An arginine stands on a helix of the target, a VOC domain-containing protein, with an aspartate and a glutamate close by and a valine and a glycine one turn farther along. This short stretch offers a binder both kinds of charge beside a small nonpolar patch.

The target sequence is: MALVNAGVVVLDCAEPEKLAEFYKALLGGEETEATANRVEIRGADGFRMAFRRDVNATPPSWPRPENSLQAHLDFVVEDLDAAERGVVGLGGRPLEAKDAPGPYEERSFADPAGHSFTLRRVASTAPKQG

The starting design is a helical minibinder of 93 residues, with no dependable predicted placement on the target: SLDYLKSRIDIYTDEDLLKLKNALKANGIDIDLEEIKEIIDAGKDVESEEERLATLYDTMKENAKKHGITSSEDVSIYYYSFYDLLESYELLQ

Co-folded model of the target and the binder:
Amino acid sequence: MALVNAGVVVLDCAEPEKLAEFYKALLGGEETEATANRVEIRGADGFRMAFRRDVNATPPSWPRPENSLQAHLDFVVEDLDAAERGVVGLGGRPLEAKDAPGPYEERSFADPAGHSFTLRRVASTAPKQG
Amino acid sequence: SLDYLKSRIDIYTDEDLLKLKNALKANGIDIDLEEIKEIIDAGKDVESEEERLATLYDTMKENAKKHGITSSEDVSIYYYSFYDLLESYELLQ
């Protein structure tokens, strides 16, 4: 039996309502809870995120070499070009990213509050080989 | 918002464009004023803010390609310079 009932990824930001709208659109999700200082959402696949008001929030300056990420979000997409265009339209910003060929092509972005995340392309549209 | 963004784009001045050009050049992007205007005006008739931002991005990627900037890293730097500068001049809010 697990010691916890559930998990939620919480992002600190100055404007949680605005940031929640970004991730709701990105995940195909809905708001599930809101208070004066916190908004929670659930994505179409059940992934849970929350956004906590913090006027002092200062996300890391990744990928700049002065800072490293402690944690970041990594989303899987089938069409990286379309998803990138969609992220930019939602107010996300592309970041400096490693441009290496391989089975897991990826691009990094900042959300509207400055938190880094990655879109990673599925290497194949078929089930995992193996 | 879209209304604010359209308002700012319609009223920017030659001084605004020159400041943007100089800031871009300081970041290694040597682009003329007509190209900057083409990018800023991209999607100006599009009502959706989401689609206008996506159109801006498409136009910036085509401009980067014209200047030989094609790697994803260099394109990201190109867009980042534009987006941050446009935001700081309130051309995207």

All structures and binding effects described here are computed, and none has been measured in a laboratory. Each variant carries edits to the template, meaning the best binder so far, and is judged against it.

The first variant changes leucine 20 to isoleucine, alanine 54 to lysine and aspartate 58 to glutamate, and predicted affinity falls. Position 20 lies in the binder's first helix, and the other two lie in its third. Neither design settles into a reliable position on the target, so contacts cannot explain the result, and no single edit can be blamed.

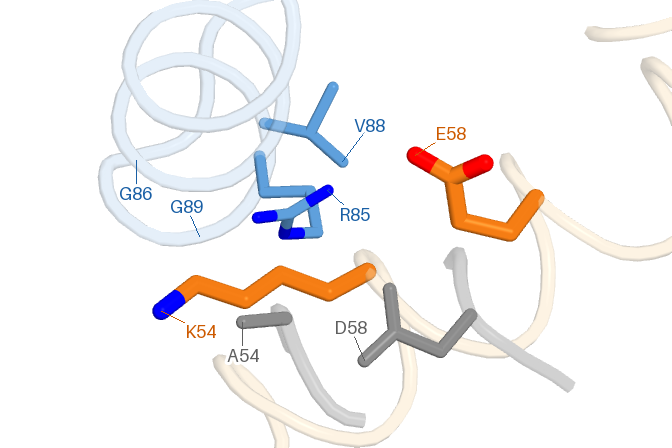
Alanine 54 to lysine and aspartate 58 to glutamate, with old side chains in gray, new ones in orange, and target Arg85, Gly86, Val88 and Gly89 in blue. Here and below, any dashes link polar atoms that lie close in one sampled model; a bond that most other predictions lack is treated as absent in the text.

With glutamate 73 to leucine, serine 76 to glutamine and tyrosine 83 to aspartate, the next variant scores below the template. Together these edits remove a charge from the fourth helix, lengthen a small polar side chain and replace an aromatic ring with an acid. The binding mode remains uncertain, leaving no contacts to interpret.

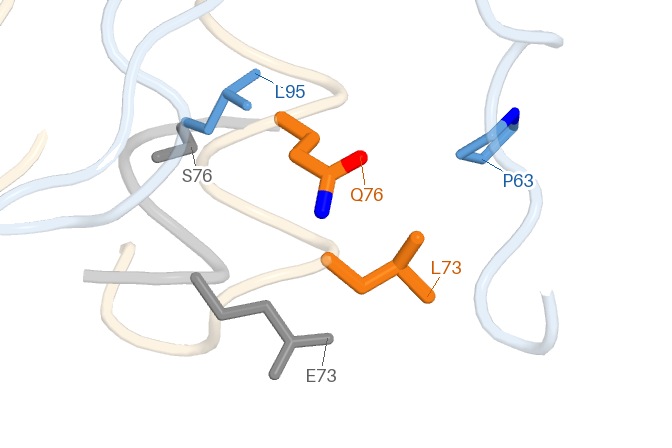
Serine 76 to glutamine and glutamate 73 to leucine near target Pro63 and Leu95, with the old binder overlaid on the new pose.

Combining glutamate 51 to arginine, threonine 55 to isoleucine and aspartate 84 to isoleucine has a negative predicted effect. The third and fourth helices become less acidic and gain nonpolar bulk, but the binder still has no well-defined placement, and the cause of the decline is unclear. The starting design remains the template.

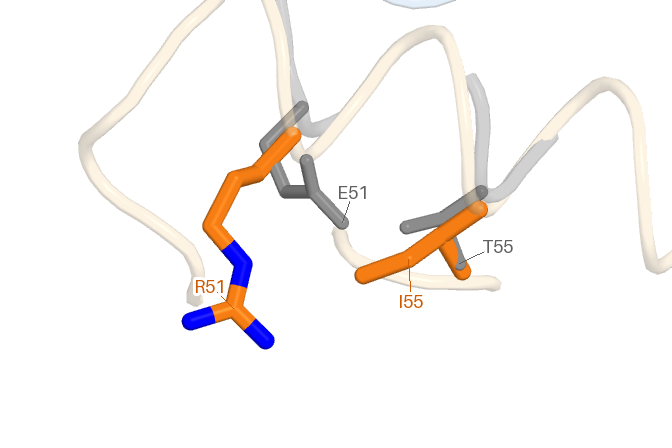
Glutamate 51 to arginine and threonine 55 to isoleucine, with the old binder overlaid on the new pose and no target residue near enough to draw.

When leucine 53 is changed to arginine, predicted affinity rises. The binder now takes up a credible position, with Arg53 in its third helix lying against target Gly89 and Gly91, where the target helix gives way to a loop. Glycines leave the backbone accessible, and a long side chain with a hydrogen-bonding tip plausibly suits such a surface better than leucine does. This variant becomes the template.

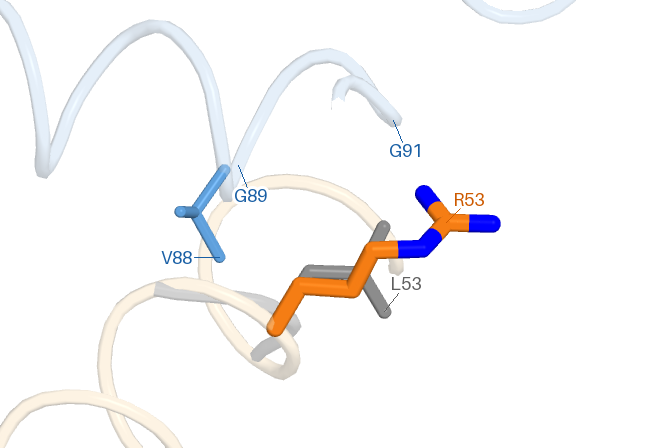
Leucine 53 to arginine, beside target Val88, Gly89 and Gly91.

Glutamate 73 to lysine leaves predicted affinity about the same. In the template, this fourth-helix glutamate rests against target Glu96, bringing like charges together. Lysine keeps the contact and removes the apparent repulsion, yet gains nothing, which suggests that charge matters little at this spot. The edit is not kept.

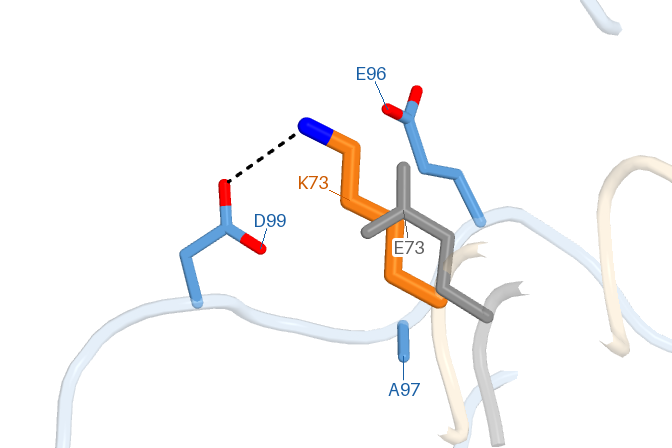
Glutamate 73 to lysine, with target Glu96, Ala97 and Asp99.

On changing aspartate 84 to glutamate, the modelled interaction gets weaker. Binder Asp84, in the fourth helix, forms a salt bridge with target Arg93, whereas the glutamate variant can no longer be placed with confidence. The charge is unchanged, so the extra length or flexibility is the likely problem. The template keeps aspartate.

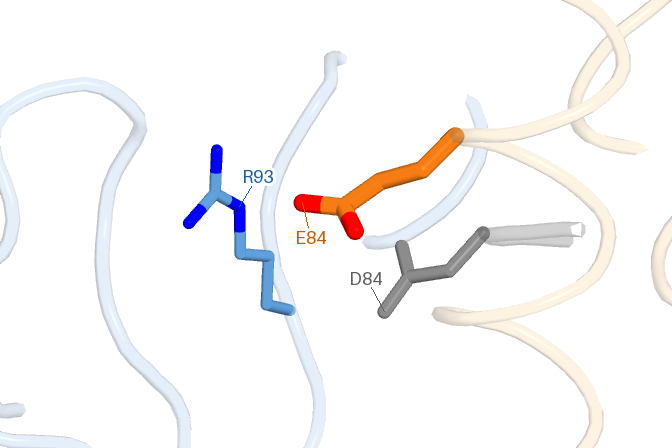
Aspartate 84 to glutamate, next to target Arg93.

Aspartate 58 to glutamine decreases predicted affinity. From the third helix, binder Asp58 touches target Arg85 and makes a salt bridge with it. Glutamine can form hydrogen bonds but has no negative charge, and with it the binding mode becomes uncertain again. The charge pair probably helps locate this helix, and Asp58 stays.

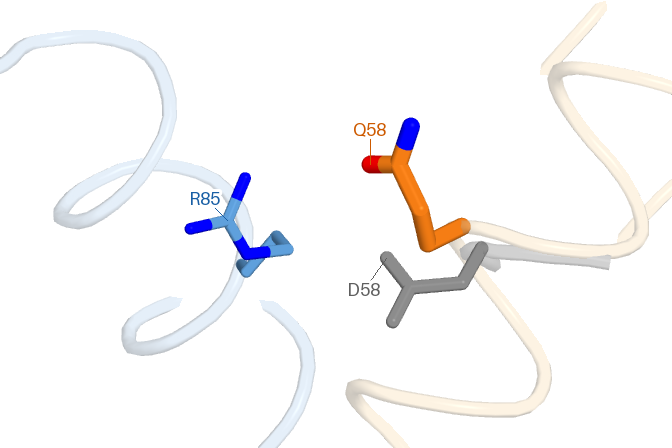
Aspartate 58 to glutamine, next to target Arg85.

With alanine 54 to lysine as the only edit, the modelled interaction gets stronger. Alanine touches only target Arg85, while lysine lies against both Arg85 and Gly89. Its long hydrocarbon stem seems to add enough contact to outweigh the nearby positive charge of the arginine. Binder Tyr57 also moves its contact from target Pro94 to Arg85, although binder Glu51 loses a salt bridge to Arg85 and binder Glu73 leaves target Glu96.

The same lysine appears in the first variant, which scores below its template, so a combined result can hide a useful edit, or the benefit may depend on Arg53 being present. Lys54 is carried forward.

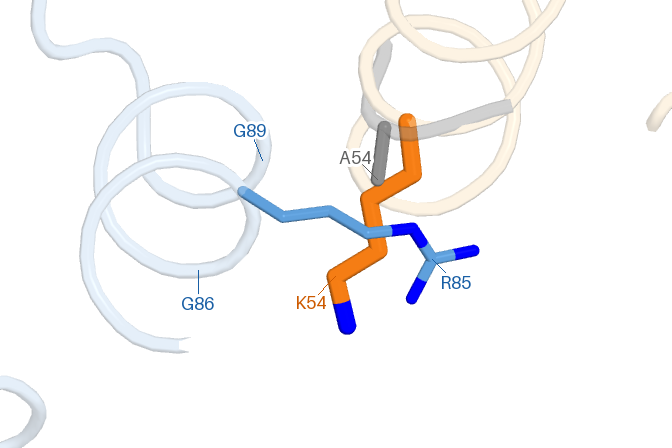
Alanine 54 to lysine, with target Arg85, Gly86 and Gly89.

Changing lysine 61 to asparagine has a roughly neutral predicted effect. This third-helix lysine only grazes target Asp81, and the asparagine, in a shifted pose, makes similarly faint contact with target Lys98. Binder Tyr80 picks up target Trp62 while binder Asp58 loses its close packing with target Arg85, and these changes may offset each other. Lys61 remains in the template.

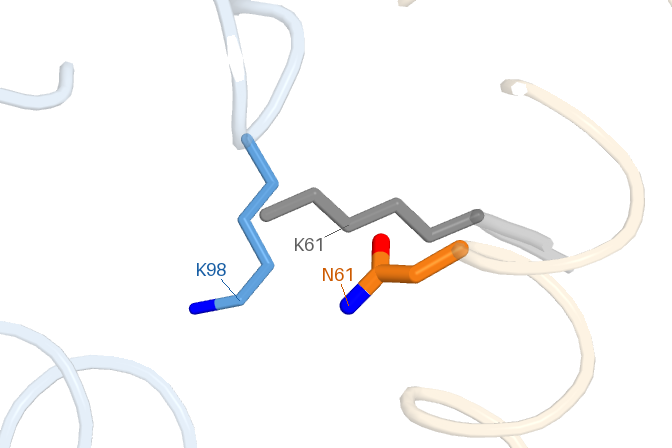
Lysine 61 to asparagine near target Lys98, with the old binder overlaid on the new pose.

A variant carrying isoleucine 9 to alanine, threonine 55 to valine and glutamate 87 to aspartate scores above the template. Position 9, in a loop, and position 55, in the third helix, have no lasting contact with the target before or after. At position 87 in the fourth helix, the shorter acid preserves a salt bridge to target Arg93. Elsewhere, binder Ile77 loses contact with target Glu96, and binder Tyr80 with target Arg93. The contacts do not explain the gain, and all three edits are carried forward together.

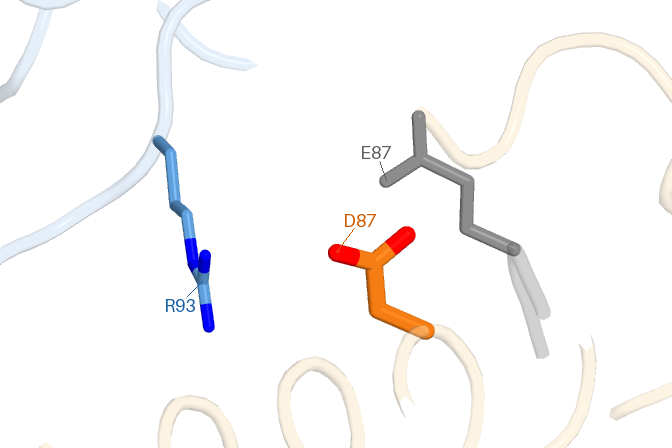
Glutamate 87 to aspartate, next to target Arg93.

Returning lysine 54 to alanine makes predicted affinity fall. Alanine still meets target Arg85 and avoids the pairing of positive charges, but it cannot reach target Gly89. This supports the inference that the lysine's reach is worth more than its charge costs. The template retains Lys54.

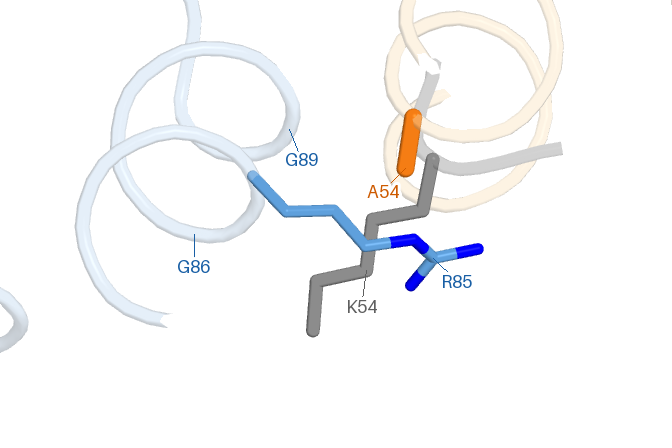
Lysine 54 to alanine, with target Arg85, Gly86 and Gly89.

When glutamate 50 to glutamine, glutamate 73 to serine and phenylalanine 82 to methionine are made together, predicted affinity increases. Binder Gln50, in the third helix, sits against target Gly89 just as the glutamate does. In the fourth helix, Ser73 meets target Tyr104, whereas Glu73 has no persistent partner in this template, and position 82 makes no steady contact in either form.

The binder also repositions. Its Ser76 comes against target Arg107, and its Lys61 gains a salt bridge to target Glu84 while approaching the like charge of Arg107. This new seating may account for the gain, though it cannot be assigned to any one edit. All three enter the template.

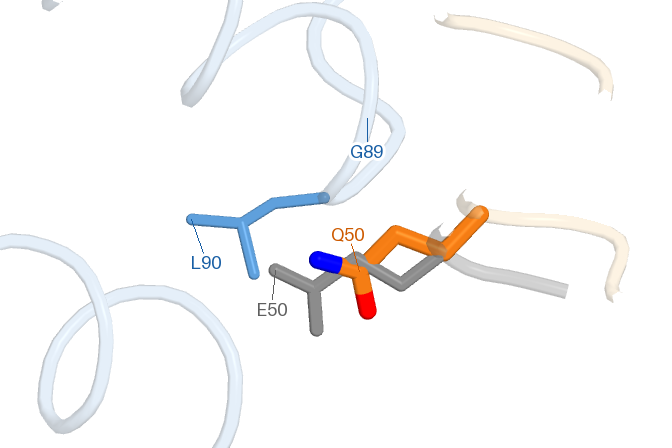
Glutamate 50 to glutamine, beside target Gly89 and Leu90.

Aspartate 3 to lysine, valine 75 to alanine and serine 76 to leucine together have a strongly negative predicted effect. Neither position 3, in a loop, nor position 75, in the fourth helix, engages the target consistently. The neighbouring Ser76, however, hydrogen-bonds to target Glu84 and Arg107. A leucine side chain cannot make those bonds, and it lies instead against target Leu95 and Glu96. As the binder shifts, its Lys61 loses a salt bridge to target Asp81, and its Ser72 loses hydrogen bonds to target Asp81 and Arg107. Position 76 is a natural suspect, but this variant does not isolate it. The template is unchanged.

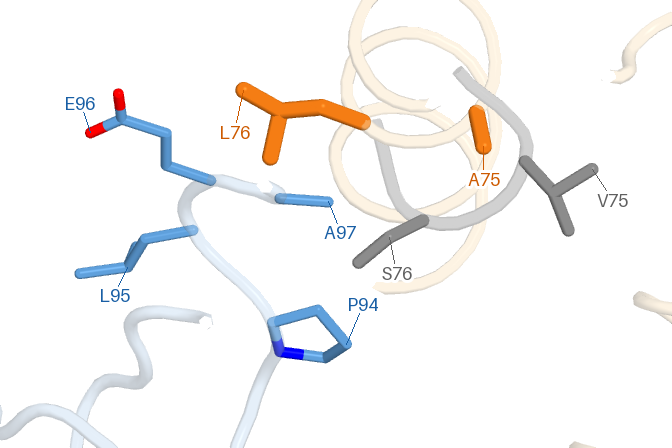
Serine 76 to leucine and valine 75 to alanine near target Pro94, Leu95, Glu96 and Ala97, with the old binder overlaid on the new pose.

With lysine 54 to alanine, alanine 64 to isoleucine and serine 76 to leucine, the modelled interaction gets much weaker. Position 54 gives up target Gly89, and position 76 again trades its hydrogen bonds for contact with target Leu95 and Glu96. Position 64, in the third helix, has no steady partner either way. In the displaced pose, binder Tyr57 leaves target Arg85 and binder Lys61 loses its bridge to target Asp81. New salt bridges, from binder Glu51 to target Arg85 and from binder Asp87 to target Arg93, evidently do not compensate. None of these edits is kept.

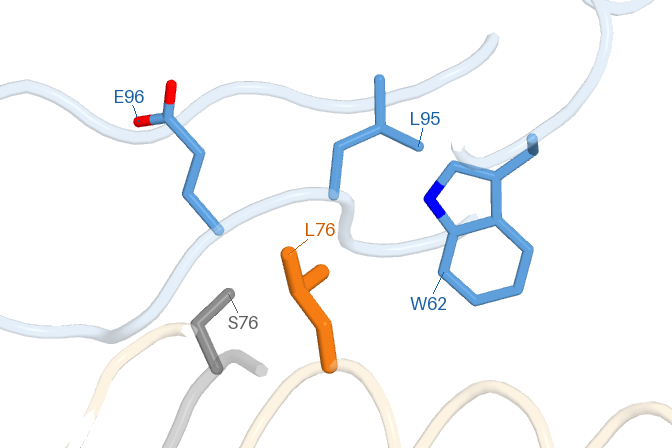
Serine 76 to leucine near target Trp62, Leu95 and Glu96, with the old binder overlaid on the new pose.

Serine 76 to leucine on its own scores far below the template. The hydrogen bonds to target Glu84 and Arg107 disappear, and the leucine ends up against target Pro94 and Ala97. Binder Lys61 and Ser72 both lose their links to target Asp81, while binder Tyr80 and Asp84 gain contact with target Arg93. This edit alone is therefore enough for a large predicted loss. A small hydroxyl probably fits among the charged side chains where a bulky nonpolar group cannot, so the whole binder moves. Ser76 stays.

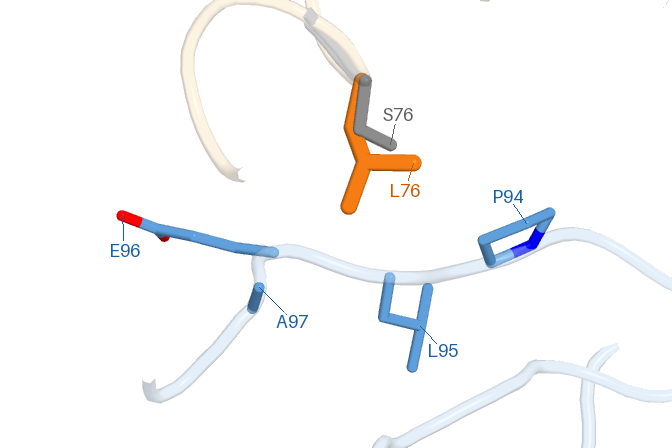
Serine 76 to leucine near target Pro94, Leu95, Glu96 and Ala97, with the old binder overlaid on the new pose.

When lysine 54 to alanine is made alone in the current template, predicted affinity decreases sharply. Contact with target Gly89 is lost again, and this time the pose shifts, taking binder Lys61 out of its salt bridges with target Asp81 and Glu84. Binder Glu51 pairs with target Arg85 without rescuing the variant. The penalty is larger than for the same edit in the earlier template, perhaps because Lys54 now helps hold a position on which other contacts depend. The edit is discarded.

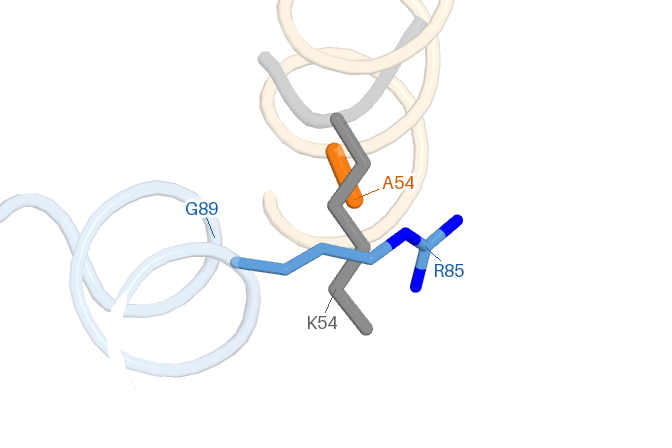
Lysine 54 to alanine, with target Arg85 and Gly89.

The best design overall is the template that combines isoleucine 9 to alanine, glutamate 50 to glutamine, leucine 53 to arginine, alanine 54 to lysine, threonine 55 to valine, glutamate 73 to serine, phenylalanine 82 to methionine and glutamate 87 to aspartate. It scores far above the starting design, and its interface is predicted with confidence.

Its sequence is: SLDYLKSRADIYTDEDLLKLKNALKANGIDIDLEEIKEIIDAGKDVESEQERRKVLYDTMKENAKKHGITSSSDVSIYYYSMYDLLDSYELLQ

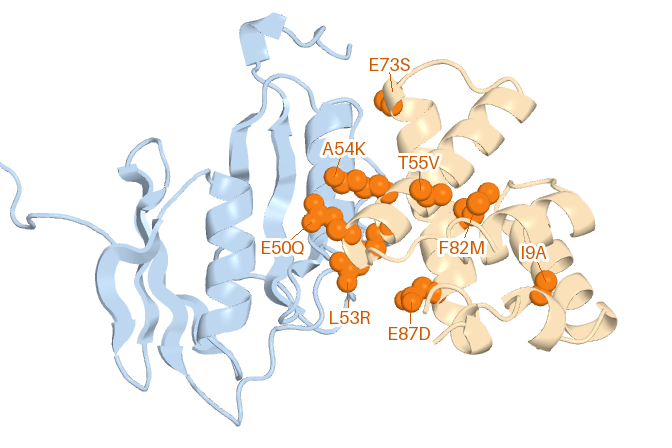
The whole final complex, with the target in pale blue, the binder in pale orange and the side chains that differ from the start as orange spheres.

The predictions favor a binder that presents two helices to this site. On the third helix, long side chains suit the target's glycine-rich patch. Arg53 covers target Val88, Gly89 and Gly91 and hydrogen-bonds to the Gly89 backbone, Lys54 spans target Arg85 and Gly89, and Gln50 also touches Gly89. Farther along, complementary charges are favored, with binder Asp58 paired to target Arg85 and binder Lys61 to target Asp81 and Glu84, although Lys61 is replaceable in an earlier pose. Binder Tyr57 lies across target Glu84, Arg85 and Val88 and hydrogen-bonds to Glu84.

On the fourth helix, the predictions favor small polar residues, above all Ser76 facing target Glu84 and Arg107. Binder Ser72 bonds to target Asp81 and Arg107, and binder Ser73 touches target Tyr104. Binder Tyr79, Tyr80 and Tyr83 gather around target Pro94, with Tyr80 also bonding to the backbone of target Ser108, though the case for these aromatic rings rests on modelled contacts rather than isolated edits.

The changes to avoid are a bulky nonpolar residue at binder position 76, a short side chain at 54, a return to leucine at 53 and loss of the acid at 58. Even lengthening the acid at 84 is unfavorable in an earlier template. Nearby like charges need not be removed on sight, since the predictions here favor keeping the reach and hydrogen bonds that appear to seat the two helices.